Reading a nanobody interface with a bacterial endonuclease, one candidate at a time

The site on this bacterial endonuclease mixes nonpolar side chains with charged and polar groups, spread over strands and a neighboring helix. A binder must shield the oily patches from water without leaving buried polar atoms short of partners. Every outcome and structure here reflects how a predictive model sees the interface, and none comes from a laboratory measurement.

Target sequence: MSWFVYILECRNQSLYTGMTNDLEKRVNLHRNGKAAAYTRSFGVTGLVYSEACATKSKALKREAQIKK

Starting nanobody: QVQLQESGGGLVQAGGSLRLSCAASGSLSNVLAYGWYRQAPGKEREFVATIASSGSTNYADSVKGRFTISRDNAKNTVYLQMNSLKPEDTAVYYCAVFLLRDDDGYHLERYWGQGTQVTVSS

Folding the sequences together gives this model.
Amino acid sequence: MSWFVYILECRNQSLYTGMTNDLEKRVNLHRNGKAAAYTRSFGVTGLVYSEACATKSKALKREAQIKK
Amino acid sequence: QVQLQESGGGLVQAGGSLRLSCAASGSLSNVLAYGWYRQAPGKEREFVATIASSGSTNYADSVKGRFTISRDNAKNTVYLQMNSLKPEDTAVYYCAVFLLRDDDGYHLERYWGQGTQVTVSS
Repeated sequence: MSWFVYILECRNQSLYTGMTNDLEKRVNLHRNGKAAAYTRSFGVTGLVYSEACATKSKALKREAQIKK
Repeated sequence: QVQLQESGGGLVQAGGSLRLSCAASGSLSNVLAYGWYRQAPGKEREFVATIASSGSTNYADSVKGRFTISRDNAKNTVYLQMNSLKPEDTAVYYCAVFLLRDDDGYHLERYWGQGTQVTVSS
């Protein structure tokens, strides 16, 4: 099972970083305002980056590095 | 430290094509992706396309099938091929680079070029 770290562009020109084991499903939830308050409030304009990680632990570490 | 220089903009009739270029220089370590954004007058800047260091690409829905992002690894240059242009594609187009800096702890930075005007007449 692959894990992904991803970055979304929001309508207020901000970036949202997250992680998931099902990238397409999670991005669709964000687009529909059903994933996080931040992306619901500002709206998602696109998926601008993603990378695969072999484990959940590696994805969590990578997400934390990008979010800072 | 990071410089991005766009070129290739201009005036084109609807249905036409343009190819934008972006030359990147300076402190380019830990590049996650290059991208193109655009801003029409009176509107907020919007995402157009990205190409990750892995070669993976992502596009805004409004440009899928018409625009192609690519890069030349040897020249640190990113391209945007724009086909089937529409008047609503009229905007200033900006090159961007996403860097993961580790000079004060990890953090994501996004750098911008100066922009190049694309005008699509009906």

Residues are numbered sequentially along each chain, without an antibody numbering scheme. Substitutions are always in the nanobody, the binder. Each candidate is built from and compared with the reference, the best design so far, which begins as the starting nanobody.

1. R110G reduces predicted binding. In the binder's CDR3 loop, Arg110 forms a salt bridge with target Glu9, hydrogen bonds to the backbone of target Gln13 and lies against target Leu15. Glycine only grazes that leucine. The pose shifts, and although binder Arg45 takes over the salt bridge, binder Tyr37 loses its hydrogen bond to Glu9.

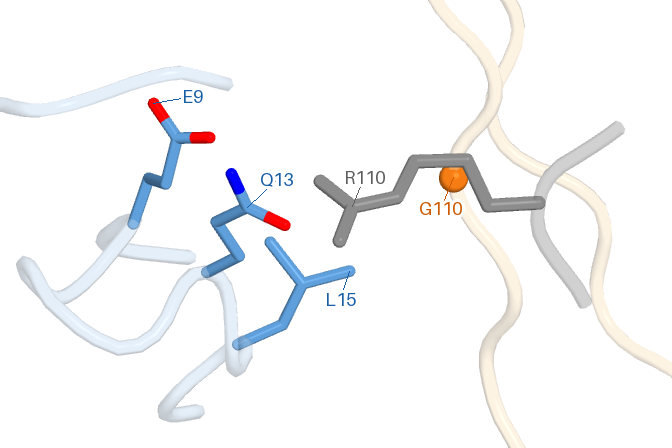
R110G near target Glu9, Gln13 and Leu15, with the old side chain in gray, the new in orange and target residues in blue. In every panel, a dashed line is a polar contact in that particular model; only those that persist from model to model count as bonds in the text.

2. With L32F, predicted binding is sharply reduced. Leu32, in CDR1, rests against target Tyr49 and Ile66. The phenylalanine version yields no reliable pose, so a ring too bulky for this space is only a plausible explanation.

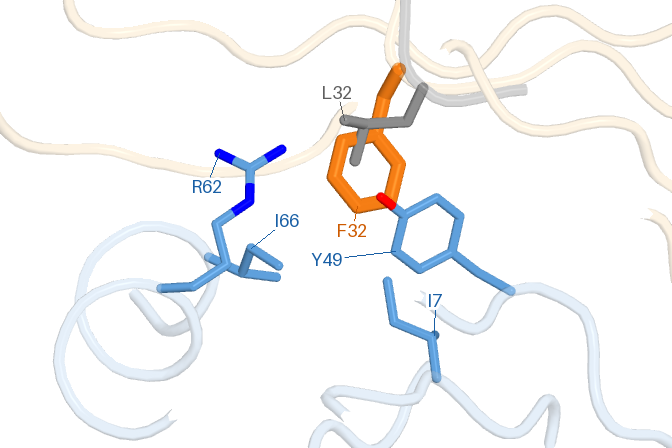
L32F beside target Ile7, Tyr49, Arg62 and Ile66.

3. N58D lowers predicted binding. Asn58, in CDR2, touches target Leu47, and with aspartate the model cannot place the binder with confidence. The two side chains are similar in shape, so the cost may lie in bringing a negative charge against a nonpolar neighbor.

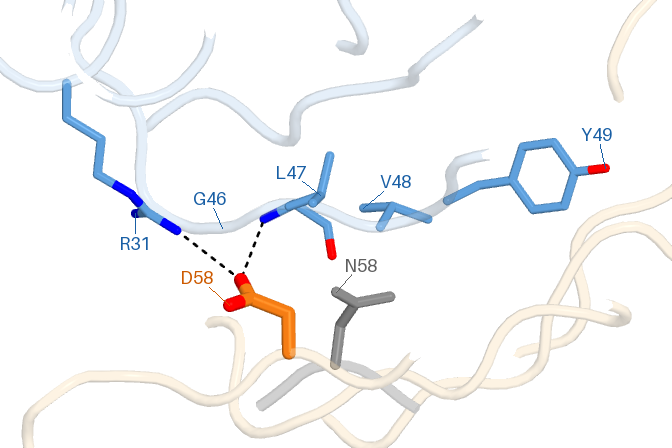
N58D with target Arg31, Gly46, Leu47, Val48 and Tyr49.

4. Y106F leaves predicted binding essentially unchanged. Either ring at this CDR3 position lies against target Gln65, suggesting that the tyrosine hydroxyl adds little. The reference keeps tyrosine.

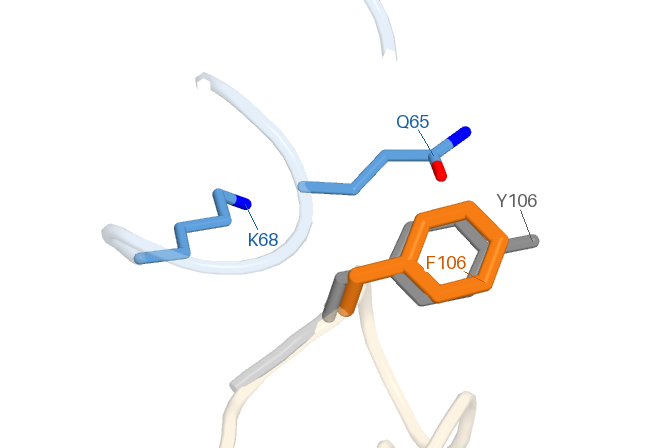
Y106F next to target Gln65 and Lys68.

5. For L108V, predicted binding is reduced. Leu108, in CDR3, contacts Ile66 on the target helix. Valine is shorter and may fill the space less well, but no dependable pose emerges to check this.

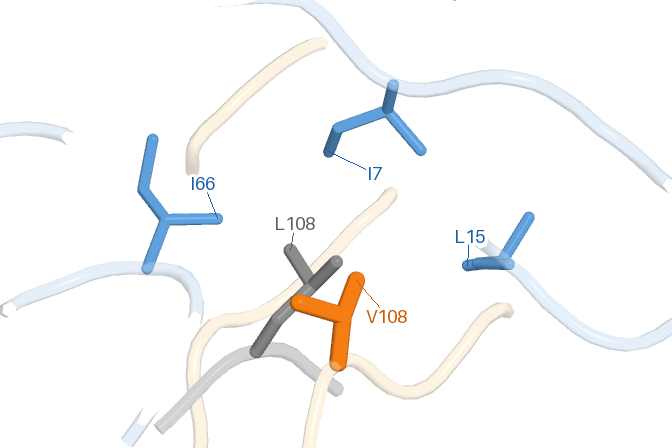
L108V among target Ile7, Leu15 and Ile66.

6. A33F improves predicted binding. Ala33, in CDR1, scarcely reaches target Tyr49, whereas phenylalanine settles against both Tyr49 and Val48. Covering this nonpolar strand surface apparently outweighs the losses: binder Phe98 leaves target Val48, and binder Arg110 gives up its salt bridge and its contact with target Leu15. This candidate becomes the reference.

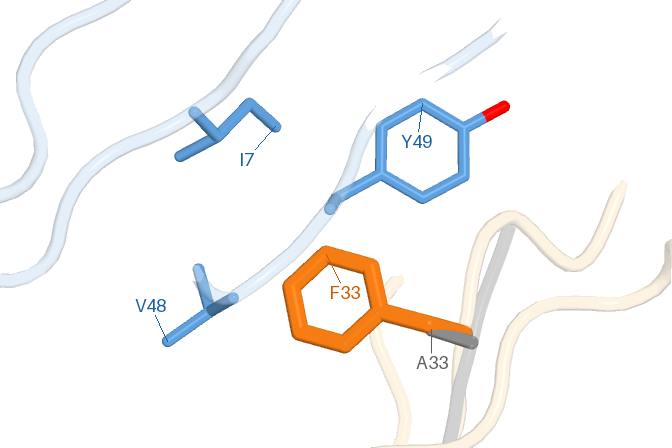
A33F beside target Ile7, Val48 and Tyr49.

7. N58Y+Y106G also improves predicted binding. Where Asn58 met only target Leu47, tyrosine stretches along Leu47, Val48 and Tyr49 and hydrogen bonds to target Ser50, including its backbone. A ring with a polar tip suits such a mixed surface. Gly106 loses the old ring's packing on target Gln65, just brushing it and Lys68. The new contacts point toward Tyr58, but neither substitution is tested alone, and both enter the reference.

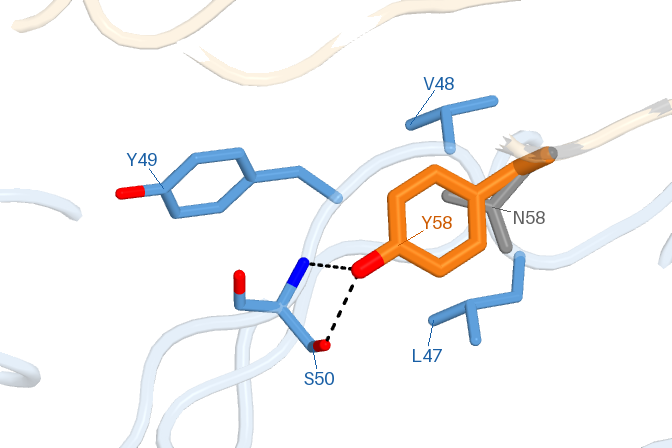
N58Y along target Leu47, Val48, Tyr49 and Ser50.

8. Under H107Q+L108V, predicted binding is greatly reduced. In CDR3, glutamine keeps the contact that His107 makes with target Lys68. Val108 sits against target Ile66, where leucine lightly touched Ile7, Leu15 and Ile66, and binder Arg45 leaves target Gln13. These modest changes hardly explain so large a drop. Valine was unfavorable alone in candidate 5, but glutamine may contribute too.

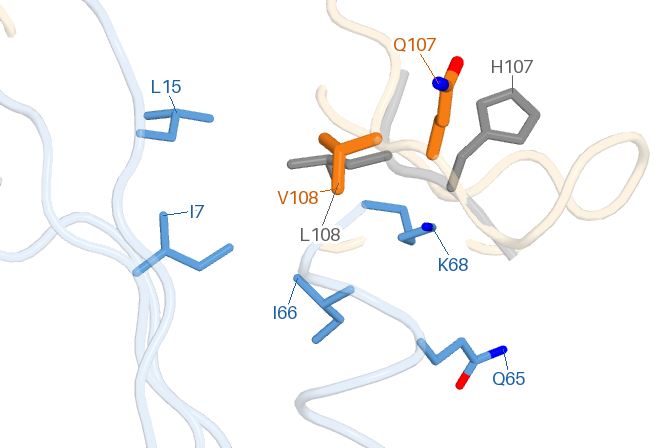
H107Q+L108V with target Ile7, Leu15, Gln65, Ile66 and Lys68.

9. L32F, now made on the current reference, again reduces predicted binding steeply. Leucine still contacts target Tyr49 and Ile66, and phenylalanine again leaves the pose uncertain. Seeing this in both backgrounds strengthens the inference that the ring fits poorly here.

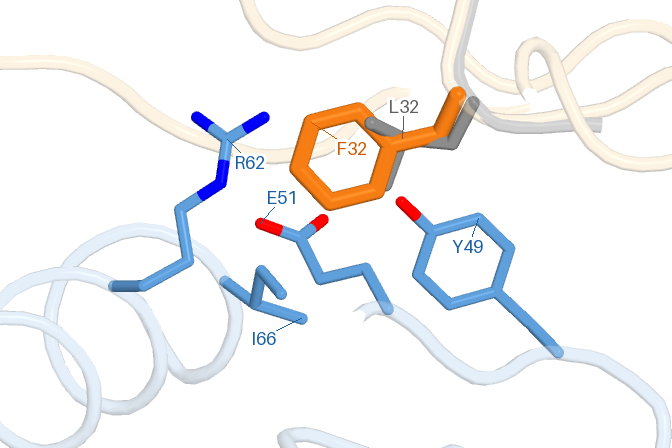
L32F near target Tyr49, Glu51, Arg62 and Ile66.

10. L108F reduces predicted binding. The ring presses on target Leu15 in place of leucine's light contacts with Ile7, Leu15 and Ile66. Binder Arg110 regains Leu15, but binder Leu100 comes off target Ile66 and binder Arg45 off target Gln13. The extra bulk seems to disturb neighboring contacts.

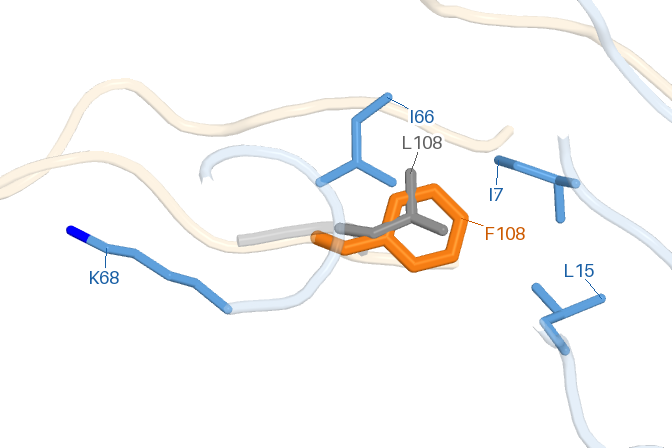
L108F amid target Ile7, Leu15, Ile66 and Lys68.

11. With F98V, predicted binding is improved. Both side chains at this CDR3 position contact target Leu15, so the visible differences lie elsewhere. Binder Leu108 closes onto target Ile66, and binder Arg110 recovers its salt bridge to target Glu9 and its hydrogen bond to the Gln13 backbone, although binder Leu32 loses Ile66. The smaller residue may give the loop room to settle. Val98 is carried forward.

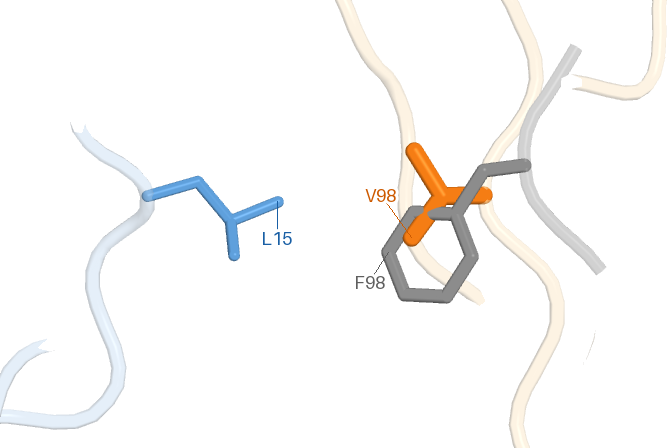
F98V next to target Leu15.

12. E109R improves predicted binding and joins the reference. Neither glutamate nor arginine at this CDR3 position holds a steady contact with the target, though neighboring Leu108 now rests on target Ile7. The charge reversal could alter loop shape or longer-range electrostatics, but the contacts do not establish the cause.

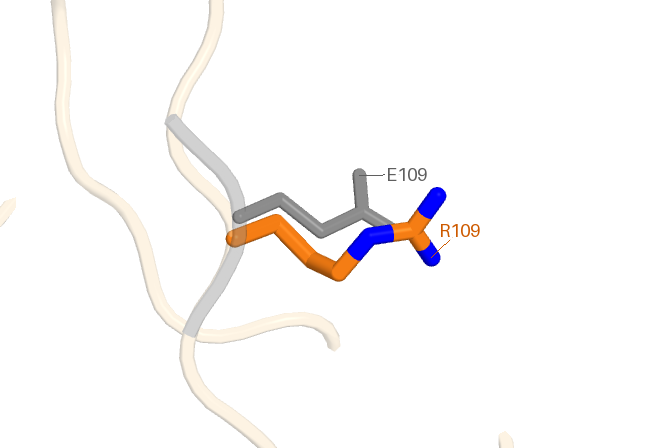
E109R, with no target residue close enough to draw.

13. After L108I, predicted binding is about unchanged. Isoleucine retains target Leu15 and Ile66 but not Ile7, and binder Val98 slips off Leu15. A nonpolar side chain of the same size appears to be tolerated, and the reference keeps leucine.

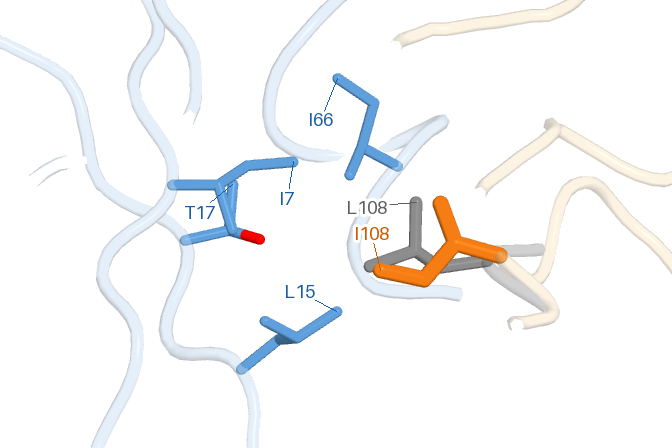
L108I among target Ile7, Leu15, Thr17 and Ile66.

14. G105F leaves predicted binding effectively unchanged. Gly105, in CDR3, skims target Gln65 and Lys68, while the added ring finds no lasting partner. Binder His107 gains a hydrogen bond to the Gln65 backbone without a clear overall benefit, so glycine stays.

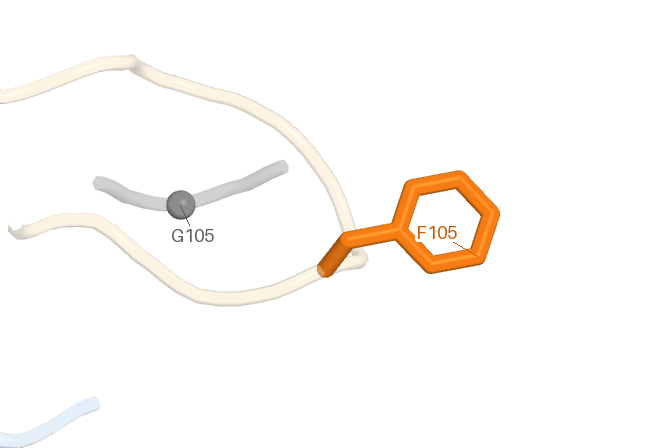
G105F, with the old binder laid onto the new pose and no target residue near enough to draw.

15. V98I+L108N strongly reduces predicted binding. Ile98 loses valine's contact with target Leu15. Asn108 touches target Ile66 and hydrogen bonds to its backbone, but abandons Ile7 and Leu15. A polar amide is probably a poor match for this oily cluster, though the two substitutions cannot be judged separately.

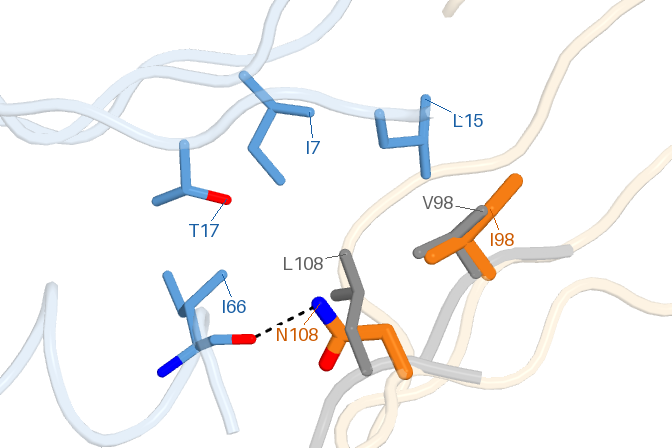
V98I+L108N with target Ile7, Leu15, Thr17 and Ile66.

16. R110F lowers predicted binding. Phenylalanine keeps the contact with target Leu15 but can supply neither the salt bridge to Glu9 nor arginine's hydrogen bond to Gln13. Binder Tyr37, Val98 and Leu108 also lose packing, and new contacts from binder Glu44, Arg45 and Asp61 do not compensate. Together with the glycine result, this suggests that arginine's polar end matters.

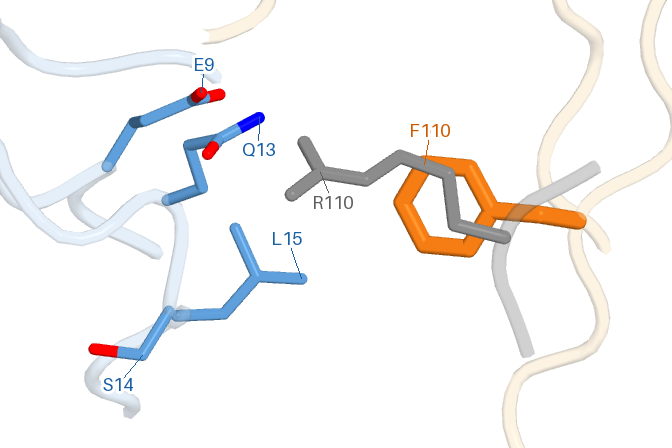
R110F beside target Glu9, Gln13, Ser14 and Leu15.

17. With T50W, predicted binding is heavily reduced. Thr50, in CDR2, lies against target Val48 and hydrogen bonds to its backbone. Tryptophan drops both interactions and moves onto target Tyr49 and Ser50. Binder Phe33 loses Val48, and binder Tyr37 trades target Glu9 for Val48. Despite new salt bridges from binder Glu44 and Arg45, the large ring appears to upset a close fit.

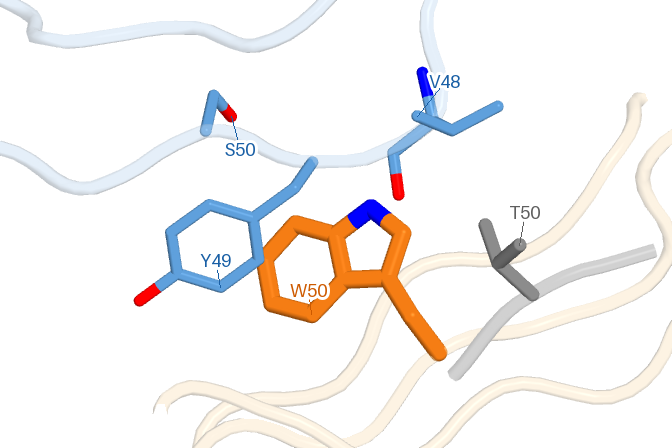
T50W near target Val48, Tyr49 and Ser50.

The best design overall is candidate 12, carrying A33F+N58Y+F98V+Y106G+E109R. Its interface is modelled with confidence, and its predicted binding is greatly improved over the starting nanobody.

Final sequence: QVQLQESGGGLVQAGGSLRLSCAASGSLSNVLFYGWYRQAPGKEREFVATIASSGSTYYADSVKGRFTISRDNAKNTVYLQMNSLKPEDTAVYYCAVVLLRDDDGGHLRRYWGQGTQVTVSS

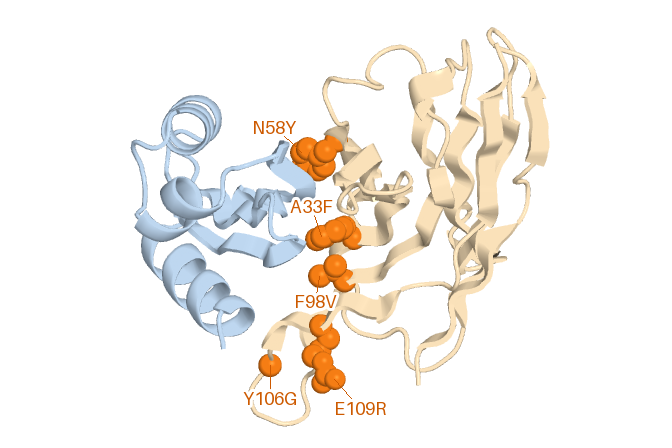
The final complex, with the target in pale blue, the binder in pale orange and side chains that differ from the start as orange spheres.

What does this target want from a binder? Along the target strand from Leu47 to Ser50, the predictions favor an aromatic ring at binder position 33 and a small hydrogen-bonding threonine at 50. Tyrosine at 58 covers the same strand, though it was only tested together with Gly106. Binder Leu32 completes the cover over target Tyr49.

Around target Ile7, Leu15 and Ile66, the predictions favor moderately sized aliphatic residues in the binder: valine at 98 and leucine or isoleucine at 108, alongside the untested Leu100. At target Glu9 and Gln13, they favor binder Arg110, supported by Tyr37, Arg45 and Phe47 from the framework. Arginine is also preferred to glutamate at binder position 109, for reasons that remain unclear.

The binder changes to avoid, by these predictions, are phenylalanine at 32, tryptophan at 50, aspartate at 58, valine or phenylalanine at 108 (and probably asparagine), and glycine or phenylalanine at 110. Added bulk is favored where it covers open nonpolar surface and disfavored where it appears to displace existing contacts.